# Editing a minibinder against an Aeromonas AIG2-like protein

The target is a gamma-glutamylcyclotransferase AIG2-like domain-containing protein from Aeromonas, possibly a single domain of it. Its site combines a C-terminal helix with neighboring loops, helical turns and strands.

Target sequence: MTLCQPRPLFVYGSLMDGLFNYRRYLAGHVSQPPRRARVRGALYHLQHKGYPALLQGEDWVYGELFMLDDFPAAIAALDEMENFHGEDDPQSEYLRQLVEVEIFDPQQGRYVGQQLAYHYRYVVQHDPQWQQGKHYLPDGNWRAFHLAQLESAA

Starting binder, 73 residues: SMTPAERRLKSLLRAVAAEHGLSPLVDYLFDVLVKKARDDGDDDDADDALARYSPDDLRRIFSKFPPQDLQRT

Predicted structure:
Amino acid sequence: MTLCQPRPLFVYGSLMDGLFNYRRYLAGHVSQPPRRARVRGALYHLQHKGYPALLQGEDWVYGELFMLDDFPAAIAALDEMENFHGEDDPQSEYLRQLVEVEIFDPQQGRYVGQQLAYHYRYVVQHDPQWQQGKHYLPDGNWRAFHLAQLESAA
Amino acid sequence: SMTPAERRLKSLLRAVAAEHGLSPLVDYLFDVLVKKARDDGDDDDADDALARYSPDDLRRIFSKFPPQDLQRT
Repeated sequence: MTLCQPRPLFVYGSLMDGLFNYRRYLAGHVSQPPRRARVRGALYHLQHKGYPALLQGEDWVYGELFMLDDFPAAIAALDEMENFHGEDDPQSEYLRQLVEVEIFDPQQGRYVGQQLAYHYRYVVQHDPQWQQGKHYLPDGNWRAFHLAQLESAA
Repeated sequence: SMTPAERRLKSLLRAVAAEHGLSPLVDYLFDVLVKKARDDGDDDDADDALARYSPDDLRRIFSKFPPQDLQRT
């Protein structure tokens, strides 16, 4: 068994502070409030699943950086929730990978730095409904999309 | 302590969530809808807005979540 090194977690969807999977999986398991962060990528909402997908790309994707308590236990629970079974497993829905993040510095009023964090990257090749379900988010902001979607549905 | 409008809304959320197999989302959706109502108006307007949610309104909200899947990432 290969233990991964402890590092922060970058989240961009339902695990963000106050959203439904933060409440289920991160509340009580993080050592400090999240920091605003961003990564390079391409963000989509999956209409057929109701949660987002992050792919490689050149957009800024905005999210949050968490420091996990008890990293081995926390990451094992997240791997199960994200349906990650290994990089070579055809049943993996997401892959846990490292990404460079920029962190918002409120004193400078901008994103700065380069830090490595874990994130969960979507495997489009394992989703037969990807083409019909994908909805591109050009602003890289799933929180705003999700809350607006709930608001308009009412 | 919840207002009567909030109690009614939560009761409706529980019923509709059960129809969809999405009962774990009740507290989350309650908080989202209450915050929206408070952000859009004053206290009197918020209670009136909450009182207007119908079961069909809530069914439209729950339709944004697939019935068999829990949200990931």

The binder's second and fourth helices lie against target Phe20, Arg23 and the stretch from His146 to Ala154, while its tail reaches target Ser14, Glu82 and Tyr94. Every verdict on binding here comes from a prediction, and the structures too are computed, not measured.

## Step 1: Q71R

Q71R leaves predicted binding about unchanged. Binder Gln71 rests on target Phe20, whereas arginine only grazes target Arg24 and Tyr25, so the glutamine's packing seems dispensable. The starting design remains the running best.

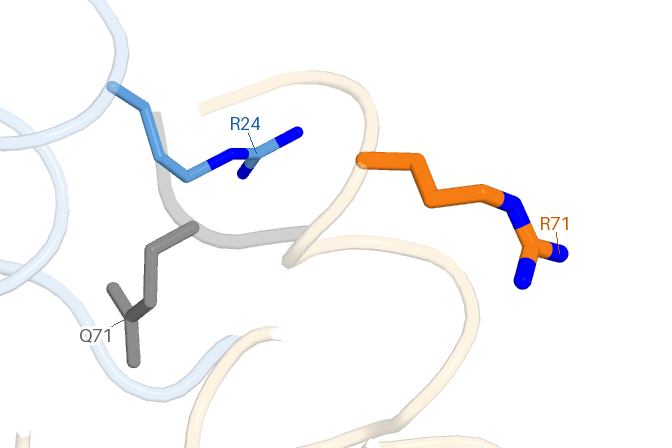
Q71R near target Arg24, with the old binder overlaid on the new pose, the old side chain gray, the new orange and target residues blue. Throughout, dashed lines are the polar contacts of just the one model drawn; the text follows the consensus of the predictions, so the two can differ.

## Step 2: R60N, F65L and P66S

Together, R60N, F65L and P66S score below the running best. Binder Asn60 lacks arginine's hydrogen bond to the target Ala153 backbone, and Ser66 hardly reaches target Lys49, where proline sat. Binder Leu65 keeps target Leu150 but loses Phe20 and His146. Any of these losses could matter.

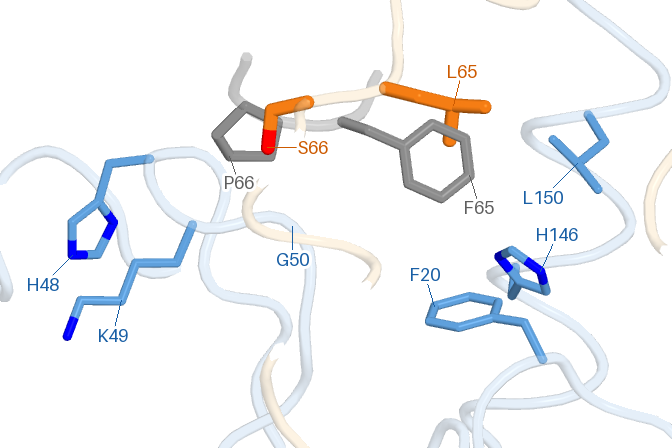
F65L and P66S with target Phe20, Lys49, His146 and Leu150.

## Step 3: Y28L, F65S and T73H

The calculation strongly disfavors Y28L, F65S and T73H, and finds no reliable pose. The edits remove the binder rings that meet target Phe20 and His146, along with the threonine that hydrogen-bonds to target Ser14 and Glu82. Their separate costs are unknown.

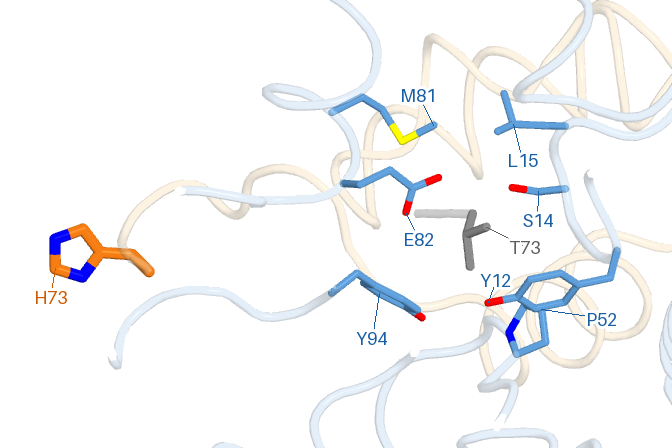
T73H overlaid on the earlier pose, with target Tyr12, Ser14, Glu82 and Tyr94.

## Step 4: Y28F and K36A

With Y28F and K36A, the design is predicted to bind far worse. Its placement is uncertain, but phenylalanine lacks the hydroxyl that presumably bonds binder Tyr28 to target His146, and alanine cannot replace lysine's salt bridge to target Glu151.

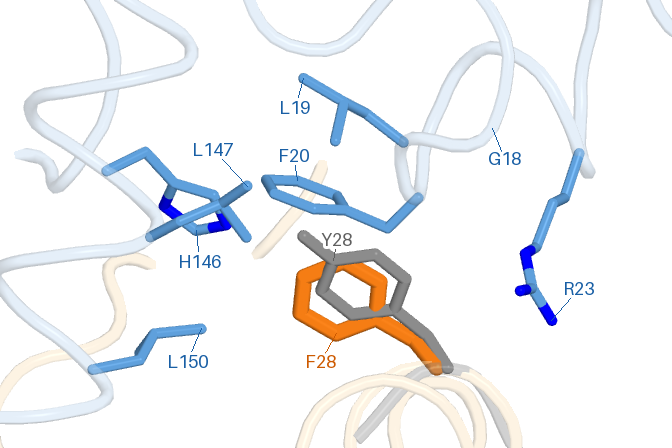
Y28F overlaid on the earlier pose, with target Leu19, Phe20, Arg23 and His146.

## Step 5: P66D

P66D alone sharply reduces predicted binding. Binder Pro66 lies against target Lys49, where an acid might seem welcome, yet no dependable pose emerges. Proline's rigid ring may be needed to steer the tail.

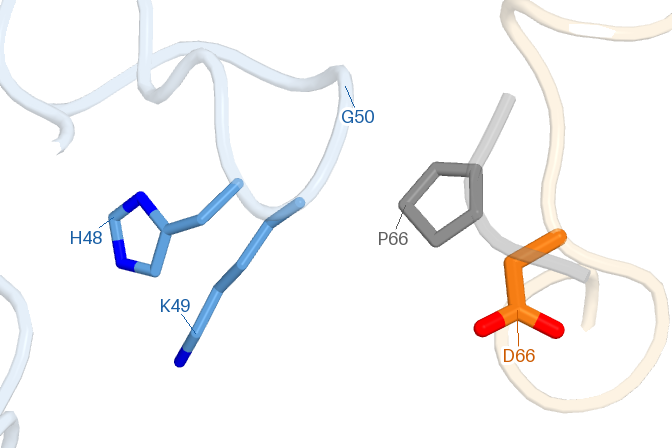
P66D with target His48, Lys49 and Gly50.

## Step 6: Y28F and D57N

The pair Y28F and D57N is far inferior by the score. Binder Phe28 still covers target Leu19 and Phe20 and adds Gly18, but loses Arg23 and the hydrogen bond to His146. Binder Asn57 gains packing against target Ala154. With step 4, this casts suspicion on the missing hydroxyl, though neither step isolates it.

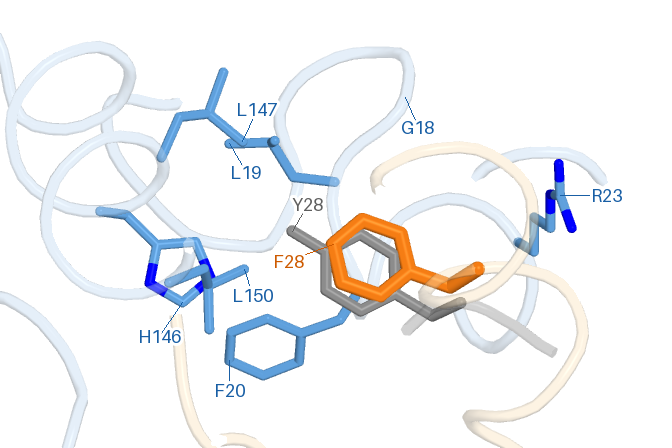
Y28F with target Gly18, Leu19, Phe20 and His146.

## Step 7: L25K, D31Y and R72K

L25K, D31Y and R72K score far below the running best. No trustworthy pose is available to explain why. Plausible costs are a charge where binder Leu25 met target Phe20, and the loss of binder Asp31's salt bridge to target Arg23.

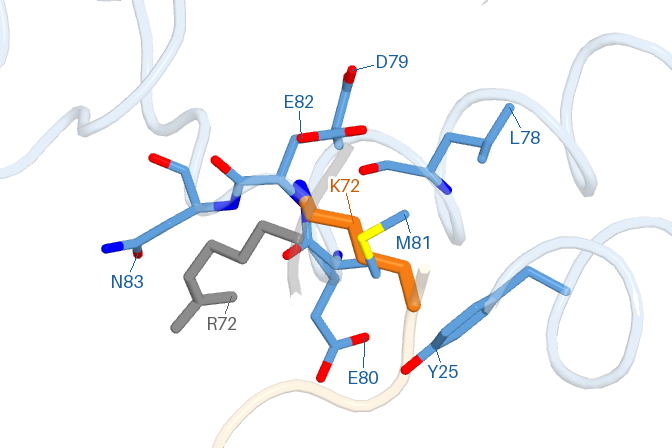
R72K overlaid on the earlier pose, with target Met81, Glu82 and Asn83.

## Step 8: R72V

After R72V, predicted binding is essentially unchanged, and the edit is not kept. Binder Arg72 forms a salt bridge with target Glu93, hydrogen-bonds to Ser14 and Met81, and lies against Tyr51 and Tyr94. Valine makes no lasting contact, so the arginine apparently contributes less than its contacts suggest.

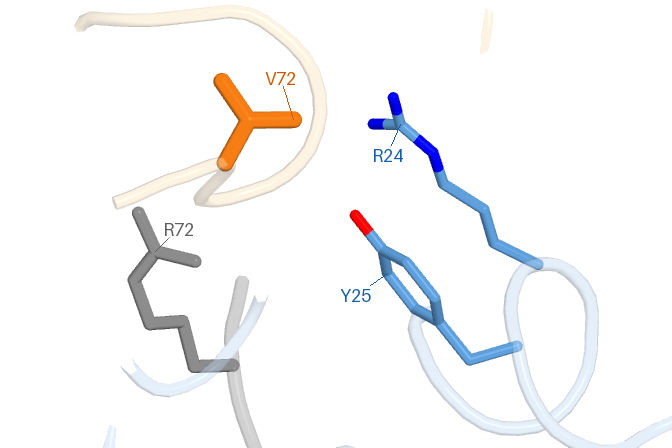
R72V near target Arg24 and Tyr25, with the old binder overlaid on the new pose.

## Step 9: D27L, L29K and R72L

The variant with D27L, L29K and R72L is predicted to bind much worse, and cannot be placed reliably. Binder Asp27 and Leu29 only brush target Arg23 and Leu150, respectively, so their contacts explain little. Lysine at binder position 29 may bring charge into a hydrophobic neighborhood.

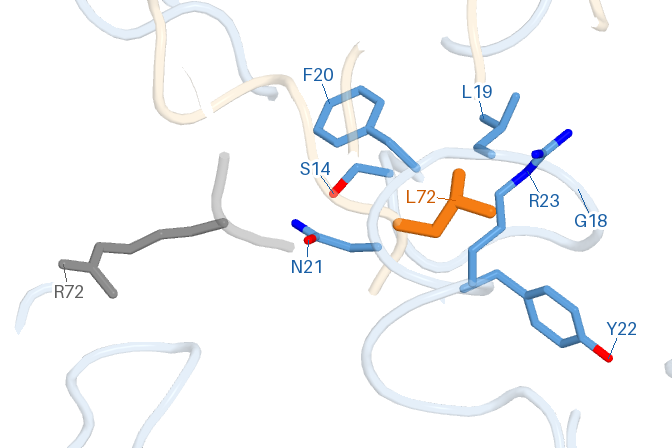
R72L overlaid on the earlier pose, with target Ser14, Phe20 and Asn21.

## Step 10: D31Y, I61M and L70M

D31Y, I61M and L70M are disfavored by the calculation. Binder Met61 covers target Ala153 and Ala154 as isoleucine did, and binder position 70 stays peripheral. Tyrosine at position 31 forfeits the salt bridge to target Arg23 without a steady replacement, the likeliest cost of the three edits.

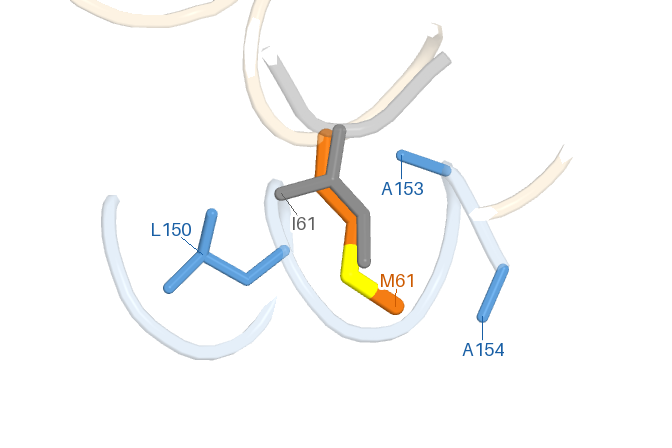
I61M with target Leu150, Ala153 and Ala154.

## Step 11: K64L

K64L scores far above the starting design and becomes the running best. Leucine keeps lysine's contacts with target Gln149 and Ala153 and adds Leu150. Binder Leu29 also settles against target Leu150, while binder Val32 leaves target Leu147. This largely nonpolar helix face probably suits a hydrophobic side chain better than a charged one.

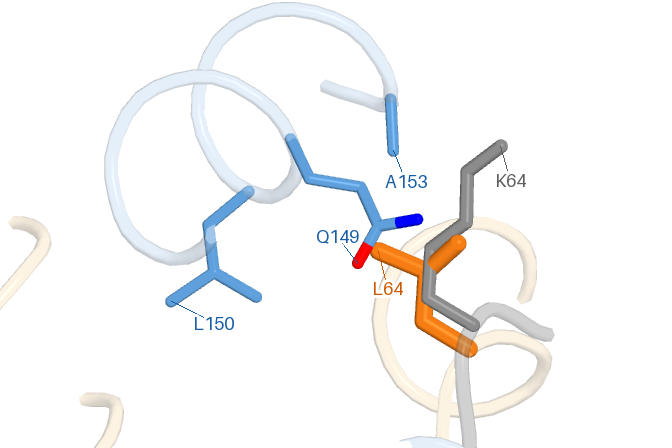
K64L with target Gln149, Leu150 and Ala153.

## Step 12: K36M and Y53L

Adding K36M and Y53L improves predicted binding, and both are carried forward. Binder Met36 trades lysine's salt bridge with target Glu151 for packing along Leu147, Leu150 and Glu151. Binder Leu53 sits against target Ala154, which tyrosine only skimmed. Broader nonpolar coverage may explain the gain, though neither edit is tested alone.

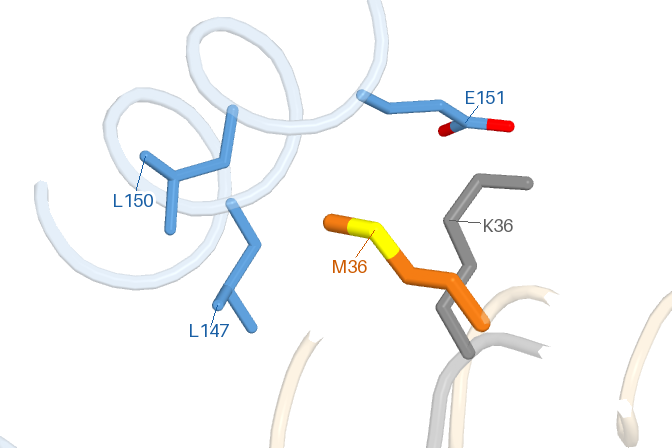
K36M with target Leu147, Leu150 and Glu151.

## Step 13: P24F, D57T and Q68D

The combination of P24F, D57T and Q68D is superior by the score and becomes the running best. Binder positions 24 and 68, previously without stable contacts, now engage target Arg24, phenylalanine by packing and aspartate by a salt bridge. Binder Thr57 rests on target Ala154. The tail adjusts too: Gln71 gains a hydrogen bond to target Asn21, while Thr73 loses its side-chain bond to target Glu82. The credit belongs to the set.

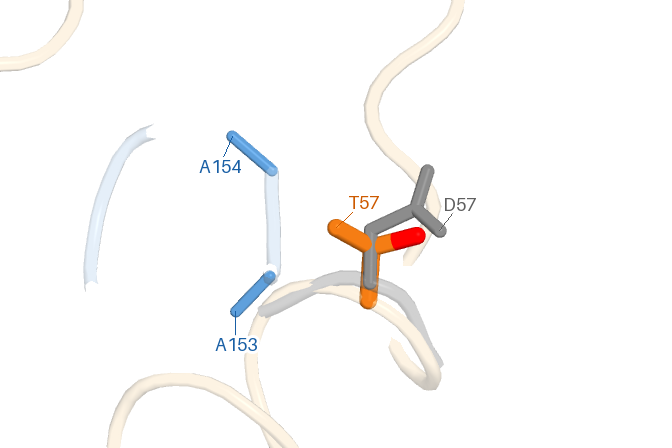
D57T with target Ala153 and Ala154.

## Step 14: L25Y

L25Y reduces predicted binding and is dropped. Tyrosine meets target Phe20 as leucine did, but binder Asp68 exchanges its salt bridge with target Arg24 for a backbone hydrogen bond. The bulkier ring may disturb that neighboring arrangement.

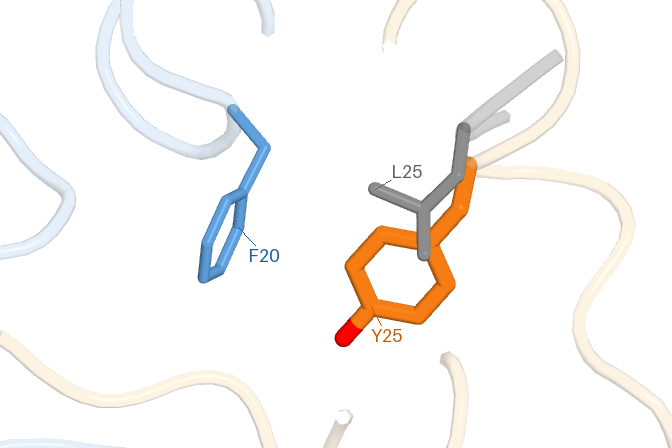
L25Y with target Phe20.

## Step 15: L25E, L64Y and D68T

With L25E, L64Y and D68T, the design scores far below the running best. Binder Glu25 abandons target Phe20, a poor partner for an acid, and binder Thr68 loses the salt bridge to target Arg24. Binder Tyr64 lies against target Gln149 and Ala153, making the other edits the more obvious suspects.

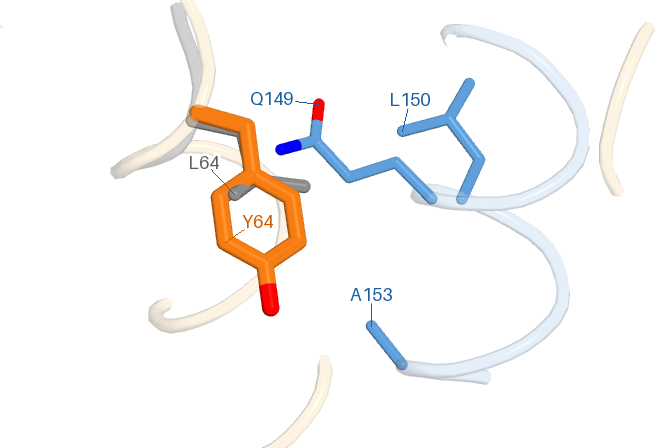
L64Y with target Gln149, Leu150 and Ala153.

## Step 16: D27F, D31I and R72Y

D27F, D31I and R72Y are heavily disfavored by the calculation. The binder's acids near target Arg23 give way to hydrophobic residues that find no stable partner. Binder Tyr72 merely grazes target Asn21, and the pose shifts, shedding tail contacts. Losing the Arg23 salt bridge may again contribute.

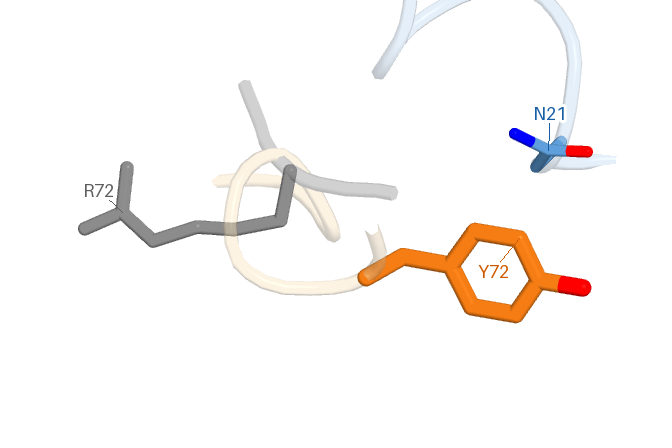
R72Y near target Asn21, with the old binder overlaid on the new pose.

## Step 17: F65I

F65I scores about level with the running best and is not adopted. Isoleucine retains target Phe20 but gives up His146 and Leu150, while binder Met36 gains packing on target Leu147. An aromatic ring therefore seems optional in this background.

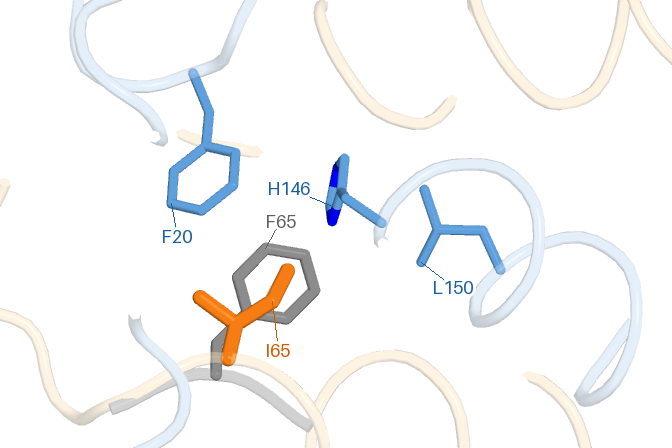
F65I with target Phe20, His146 and Leu150.

## The resulting design

The overall best comes from step 13 and carries P24F, K36M, Y53L, D57T, K64L and Q68D. It is predicted to bind far better than the start, with a confidently modelled interface.

Final sequence: SMTPAERRLKSLLRAVAAEHGLSFLVDYLFDVLVKMARDDGDDDDADDALARLSPDTLRRIFSLFPPDDLQRT

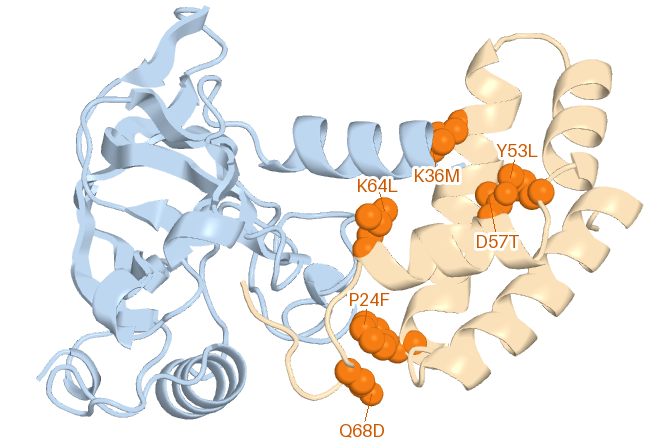
The final complex, with the target pale blue, the binder pale orange and side chains that differ from the start as orange spheres.

## What this target wants

The predictions favor nonpolar coverage of the target's C-terminal helix and its tip. Leucine in place of lysine at binder position 64 is the clearest case, being tested alone. Binder Met36, Leu53 and Thr57 arrive in favored combinations and join Leu29 and Ile61 on that surface.

Around target Phe20, the calculation prefers binder Leu25 to tyrosine, appears to want Tyr28 with its hydrogen bond to target His146, and accepts phenylalanine or isoleucine at binder position 65. The favored design answers the target's arginines with acids, binder Asp31 for Arg23 and binder Asp68 for Arg24, with binder Phe24 alongside.

In the tail, the predictions favor keeping Pro66, while the well-connected Arg72 can become valine in the starting design. They argue directly against aspartate at binder position 66 and, less certainly because the edits come in groups, against charges at 25 or 29 and against replacing Tyr28 or Asp31.